A phenylalanine, flanked by a glutamate and a stretch of isoleucines and alanines, marks a mostly helical site on YjhB, a NUDIX-family ADP-ribose pyrophosphatase from Hyphomicrobiales. All structures and binding outcomes here are computed predictions, and none is an experimental measurement.

Target sequence: MTKPGTSSERPATDPVDGASVVLLKRTAVLLVRRNKPPFSAIWSFPGGHVEPGETPEAAARRELMEETGLSAGPLVSLGRHETGGTPSKHLEVFTCHYASGEPVAGDDVDRALFVPFEEVGGLPLTPGAIAFIAKAIAAGAAHKEDGACALASS

Starting minibinder, 67 residues: QSEEEIEKLLKKLQEKFKDFFKNGGDFDFDDILGFLMNKIDKFSSEISQRLIIAFLKFIAKYYKKNQ

The binder meets this site with its second and third helices. Mutations always refer to the binder, while Arg26, Thr27 and all residues numbered above 100 belong to the target.

Round 1 combines p.Leu36Met, p.Ile52Met and p.Leu56Ile. Leu36, in helix 2, grazes Ala134. In helix 3, Ile52 rests on Ile130, Ala131 and Ala134, and Leu56 sits among Phe117, Val120, Ile130 and Ile133. The variant is predicted to bind much more weakly, with no reliable pose. All three mutations keep the greasy character, so shape may matter here.

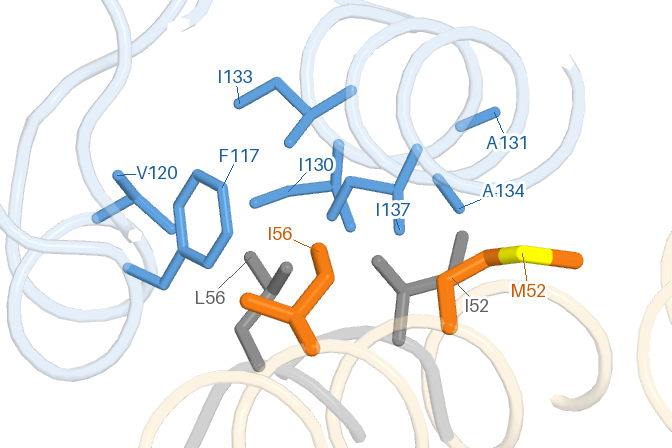
Binder mutations p.Leu56Ile and p.Ile52Met near Phe117, Ile130 and Ala134, with old side chains gray, new ones orange and target residues blue. Dashes in these pictures mark polar contacts in a single prediction; a bond that most other predictions lack is treated as absent in the text.

Round 2 tests p.Leu33Val in helix 2, where the leucine lies against Ala138. Predicted binding is essentially unchanged, and the starting design stays. Valine still reaches Ala138, so a shorter side chain seems sufficient, although binder Ile59 loses Leu151.

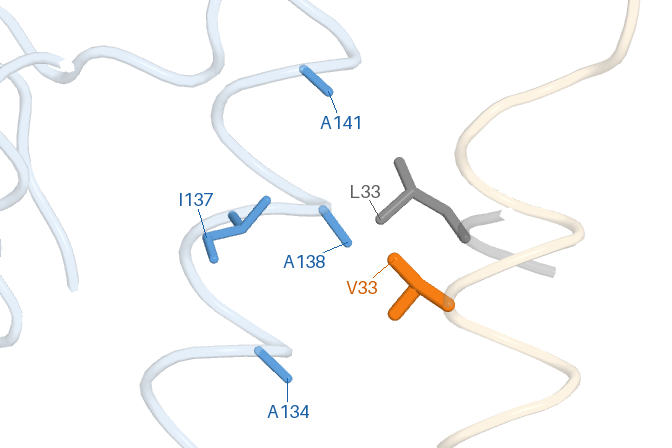
p.Leu33Val beside target Ala134, Ile137 and Ala138.

Round 3 brings p.Ile40Lys, p.Phe55Leu and p.Ile59Val. Ile40 skims Ala134, Phe55 leans on Ile137, and Ile59 meets Phe117 and Leu151. The modelled interaction gets weaker. No dependable pose emerges, leaving both the added charge and the reduced hydrophobic bulk as possible causes.

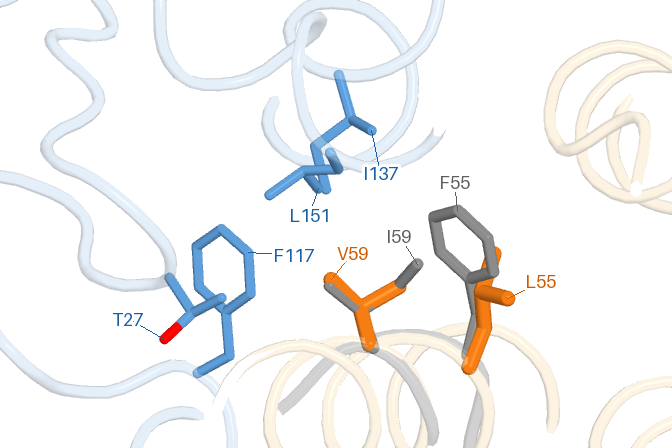
p.Ile59Val and p.Phe55Leu near target Phe117, Ile137 and Leu151.

Round 4 joins p.Ile52Leu, p.Ala60Lys and p.Tyr63Trp along helix 3. Ile52 covers Ile130, Ala131 and Ala134, Ala60 brushes Thr27, Phe117 and Glu118, and Tyr63 contacts Thr27 and hydrogen-bonds to Arg26. The set is predicted to be very damaging. The pose is uncertain, but the larger residues at 60 and 63 may crowd the target.

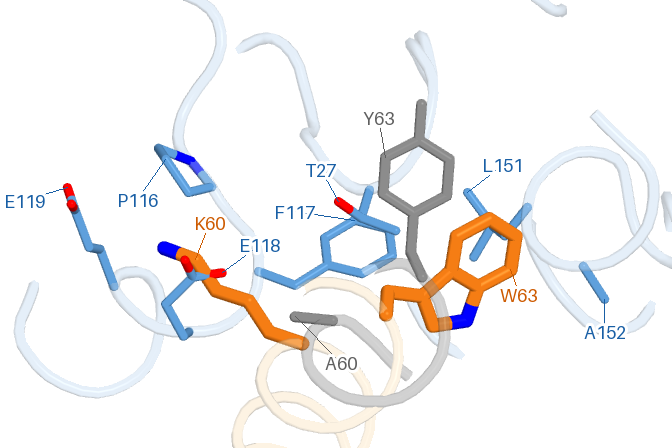
p.Tyr63Trp and p.Ala60Lys laid onto the earlier design's pose, near target Thr27, Phe117 and Glu118.

Round 5 makes p.Leu56Tyr, p.Ala60His and p.Tyr62Val. Leu56 fills the hollow beside Phe117 and Ala60 lies close by, while Tyr62 has no lasting target contact. Predicted binding is far weaker, and the binder cannot be placed reliably. The rings at 56 and 60 may need more room than is available.

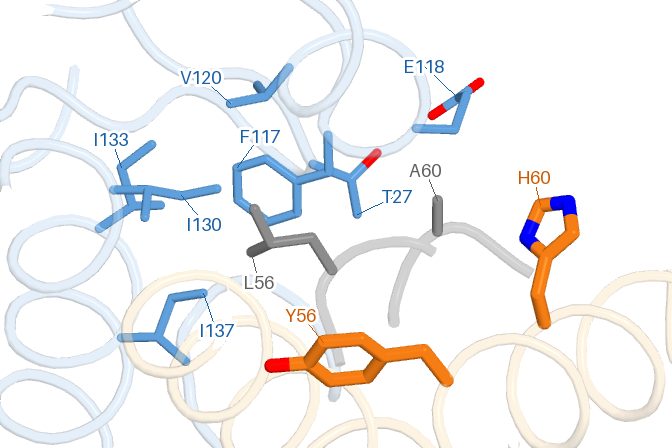
p.Leu56Tyr and p.Ala60His overlaid on the earlier pose, with target Phe117, Val120 and Ile133.

Round 6 applies p.Phe20Ala in helix 1 with p.Asp30Arg and p.Leu33Val in helix 2. Of the old residues, only Leu33 steadily touches the target, at Ala138. The variant is predicted to bind more tightly and becomes the best design so far. Val33 keeps Ala138, Arg30 lightly reaches Ala138 and Ala142, and Ala20 makes no steady contact. Binder Met37 gains Lys135, while Ile59 loses Leu151. Since p.Leu33Val alone was neutral, the gain probably involves arginine's longer reach, an indirect effect of Ala20, or both.

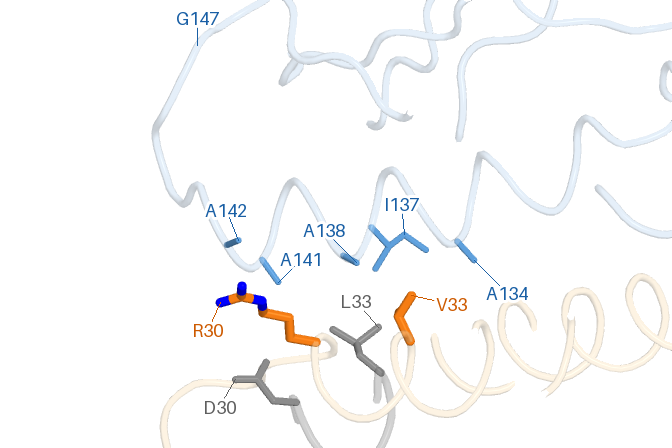
p.Leu33Val and p.Asp30Arg facing target Ala134, Ala138 and Ala142.

Round 7 introduces p.Ile53Thr where helix 3 lies over Gly121 and Ile130. The mutation is predicted to be tolerated, without a gain, and is not kept. Threonine only skims both residues, and binder Lys64 picks up a salt bridge to Glu118. Close packing at position 53 seems dispensable.

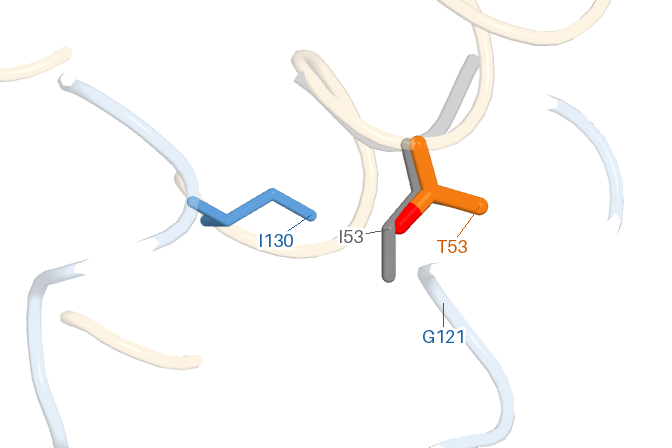
p.Ile53Thr next to target Gly121 and Ile130.

Round 8 tries p.Ile52Leu alone, at a residue now resting on Ile130 and Ala131. The modelled interaction gets stronger, and the mutation is carried forward. Leucine keeps the same partners and binder Gln49 loses Ile130, so the contacts do not explain the gain. Leucine's greater preference for helices may contribute. The result also points to the other mutations as the likely trouble in round 4.

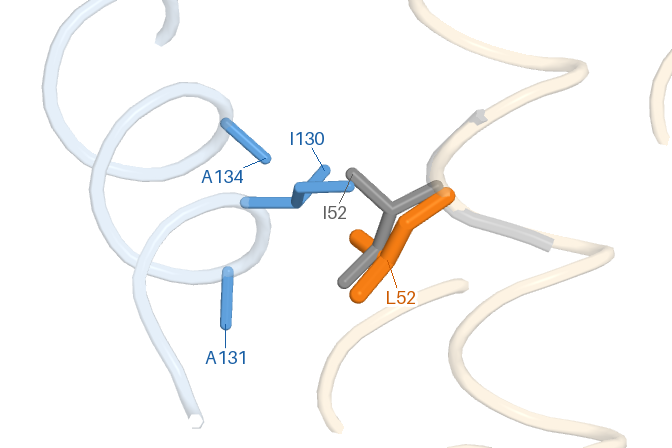
p.Ile52Leu against target Ile130, Ala131 and Ala134.

Round 9 groups p.Asp26Pro, p.Phe29Met and p.Ile53Val. Binder Asp26, in a loop, forms a salt bridge with Lys144, Phe29 in helix 2 grazes Ala141, and Ile53 covers Gly121 and Ile130. The combination is predicted to be harmful. Pro26 has no steady contact, Met29 settles on Ile137, and Val53 keeps only Gly121. This round cannot separate their effects.

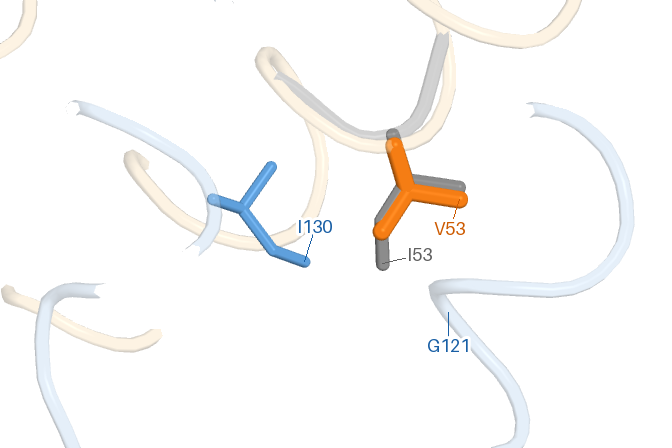
p.Ile53Val near target Gly121 and Ile130.

Round 10 consists of p.Asp26Glu, p.Ile59Gly and p.Ala60Lys. Asp26 pairs with Lys144, Ile59 now spans Phe117 and Ile137, and Ala60 lies near Glu118. Much weaker binding is predicted, without a trustworthy pose. Glycine removes a hydrophobic anchor and may loosen the helix, while lysine may again be too long.

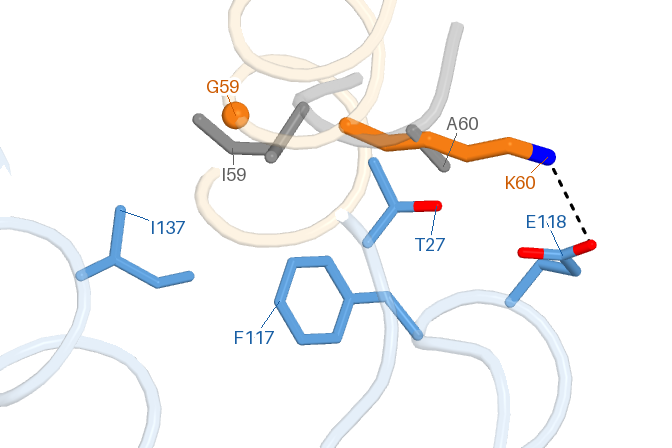
p.Ala60Lys and p.Ile59Gly beside target Phe117, Glu118 and Ile137.

Round 11 carries p.Asp26Gln, p.Arg30Trp and p.Leu56Tyr. These replace the partner of Lys144, an arginine now settled on Ala138 and Ala142, and the leucine beside Phe117. The modelled interaction gets far weaker, and the pose is unresolved. Tyrosine at 56, shared with round 5, is a plausible but unproven cause.

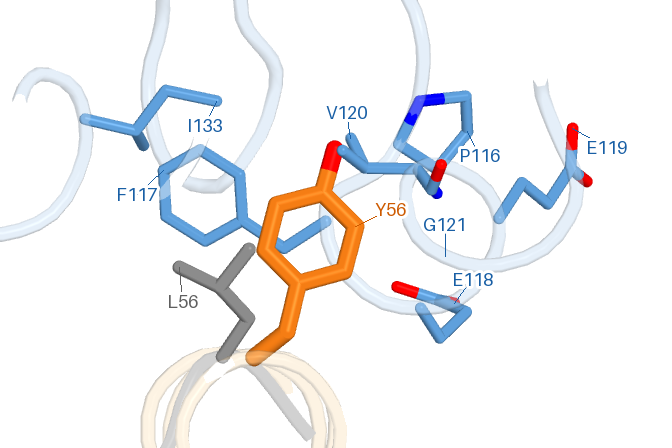
p.Leu56Tyr superimposed on the earlier pose, among target Phe117, Val120 and Ile133.

Round 12 makes p.Arg30Lys, p.Asp31Arg and p.Tyr63Ala. Arg30 lies across Ala138 and Ala142, Asp31 has no stable partner, and Tyr63 rests on Thr27. The variant is predicted to bind more weakly. Lys30 retains only Ala142, Arg31 finds no partner, and Ala63 just brushes Thr27 and Ser154. Binder Phe29 gains Ile137, but thinner packing at both ends of the interface may outweigh that.

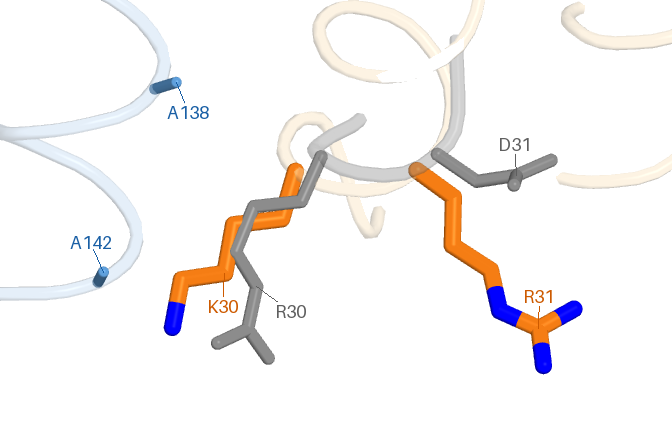
p.Arg30Lys and p.Asp31Arg near target Ala138 and Ala142.

Round 13 combines p.Arg30Phe, p.Lys57Arg and p.Ala60Phe. Arg30 covers Ala138 and Ala142, Lys57 in helix 3 lies against Glu118, and Ala60 grazes Phe117 and its neighbors. These mutations are predicted to be highly damaging together. No credible pose results, and enlarging position 60 is once more a suspect.

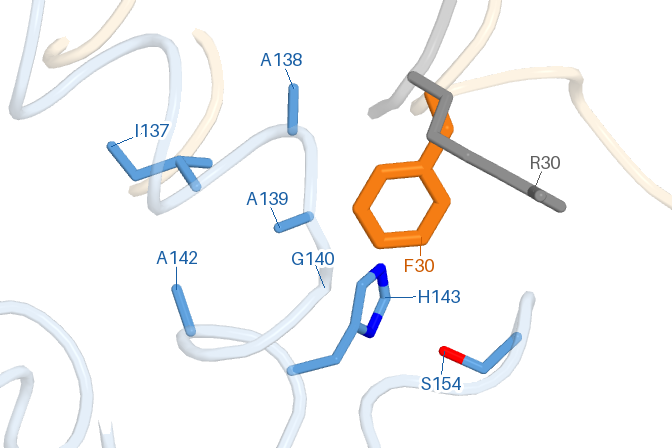
p.Arg30Phe with target Ile137, Ala138 and Ala142.

Round 14 tests p.Leu52Glu at the contact with Ile130 and Ala131. The modelled interaction weakens. Glutamate keeps only Ile130, which binder Ile53 loses, and new contacts from binder Phe29 to Ile137 and Gln67 to Arg26 do not compensate. A carboxylate probably suits this nonpolar patch poorly.

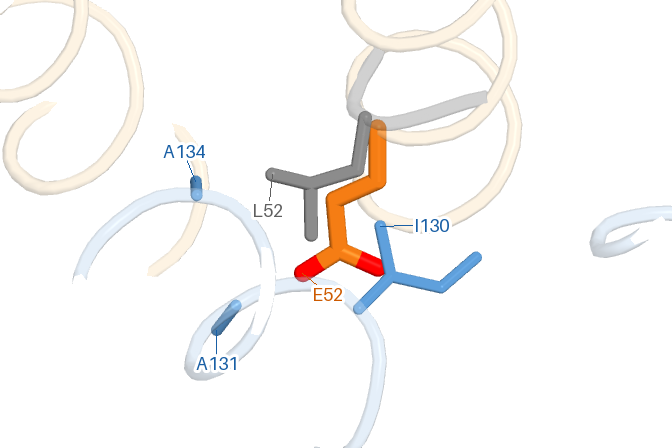
p.Leu52Glu facing target Ile130, Ala131 and Ala134.

Round 15 unites p.Asp26Pro, p.Ile53Val and p.Ile59Val. Asp26 pairs with Lys144, Ile53 meets Gly121 and Ile130, and Ile59 touches Phe117 and Ile137. The set is predicted to be advantageous, and all three are adopted. Pro26 gives up the salt bridge, Val53 only grazes its partners, and Val59 keeps both. Binder Phe29 gains Ile137, and Ala60 takes over from Lys57 against Glu118. The smaller side chains may let the helices sit closer, though no single mutation can be credited.

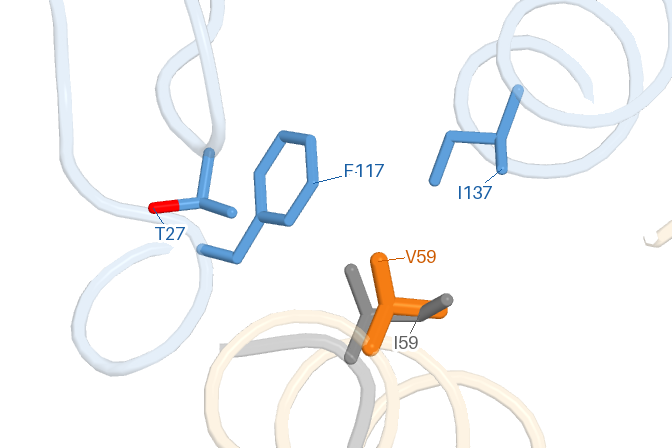
p.Ile59Val near target Thr27, Phe117 and Ile137.

Round 16 isolates p.Phe29Met, where the ring now rests on Ile137. It is predicted to be harmful. Methionine still reaches Ile137, but a flexible chain may cover it less well than a rigid ring. This mutation may also account for the loss in round 9.

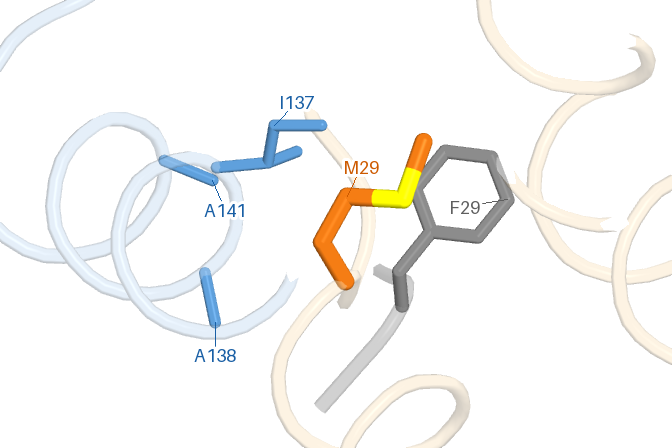
p.Phe29Met beside target Ile137, Ala138 and Ala141.

Round 17 applies p.Phe29Leu, p.Leu52Pro and p.Val59Leu. Phe29 touches Ile137, Leu52 covers Ile130 and Ala131, and Val59 meets Phe117 and Ile137. Predicted binding is much weaker, with no settled pose. Proline probably disrupts helix 3, although the other mutations may contribute.

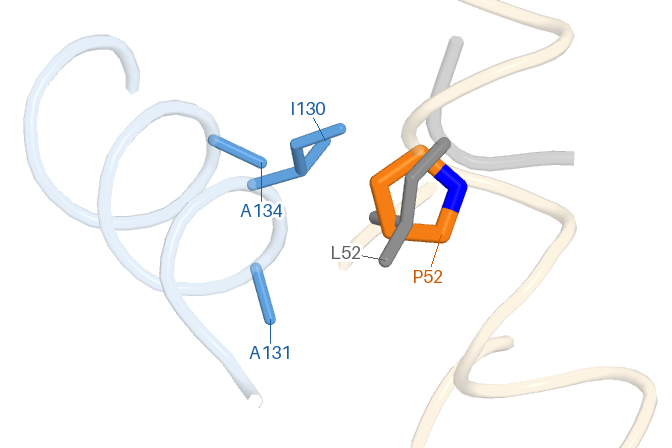
p.Leu52Pro next to target Ile130, Ala131 and Ala134.

The best design overall comes from round 15 and carries p.Phe20Ala, p.Asp26Pro, p.Asp30Arg, p.Leu33Val, p.Ile52Leu, p.Ile53Val and p.Ile59Val. It has a confidently modelled interface and is predicted to bind far more tightly than the starting design.

Final sequence: QSEEEIEKLLKKLQEKFKDAFKNGGPFDFRDIVGFLMNKIDKFSSEISQRLLVAFLKFVAKYYKKNQ

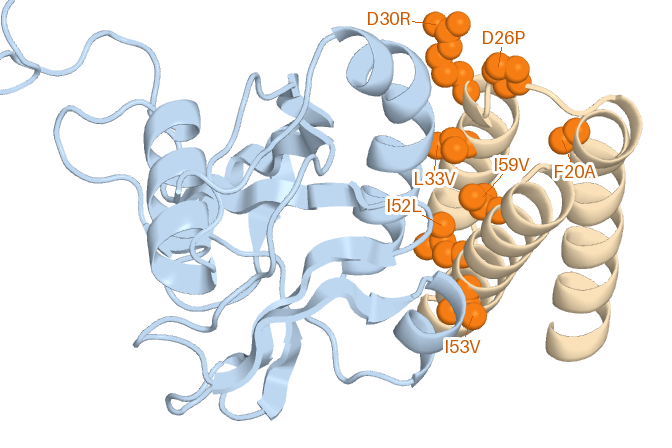
The final complex, with the target pale blue, the binder pale orange and side chains that differ from the start as orange spheres.

For this target, the predictions favor a closely fitted hydrophobic face. Binder Leu56 sits among Phe117, Val120, Ile130 and Ile133, and Leu52 covers Ile130 and Ala131. Phe29, Phe55 and Val59 surround Ile137, with phenylalanine preferred to methionine at 29. Compact side chains suffice at 33, 53 and 59. Around this core, the favored design places binder Arg30 on Ala138, Met37 on Ala131 and Lys135, and Tyr63 on Thr27, while Lys64 forms a salt bridge with Glu118. The salt bridge to Lys144 appears dispensable.

The predictions argue most directly against negative charge at 52 and methionine at 29. They also discourage replacing Leu56, enlarging Ala60, replacing Tyr63, placing aromatic rings at 30, and putting glycine or proline into helix 3, although each of these was tested only alongside other mutations.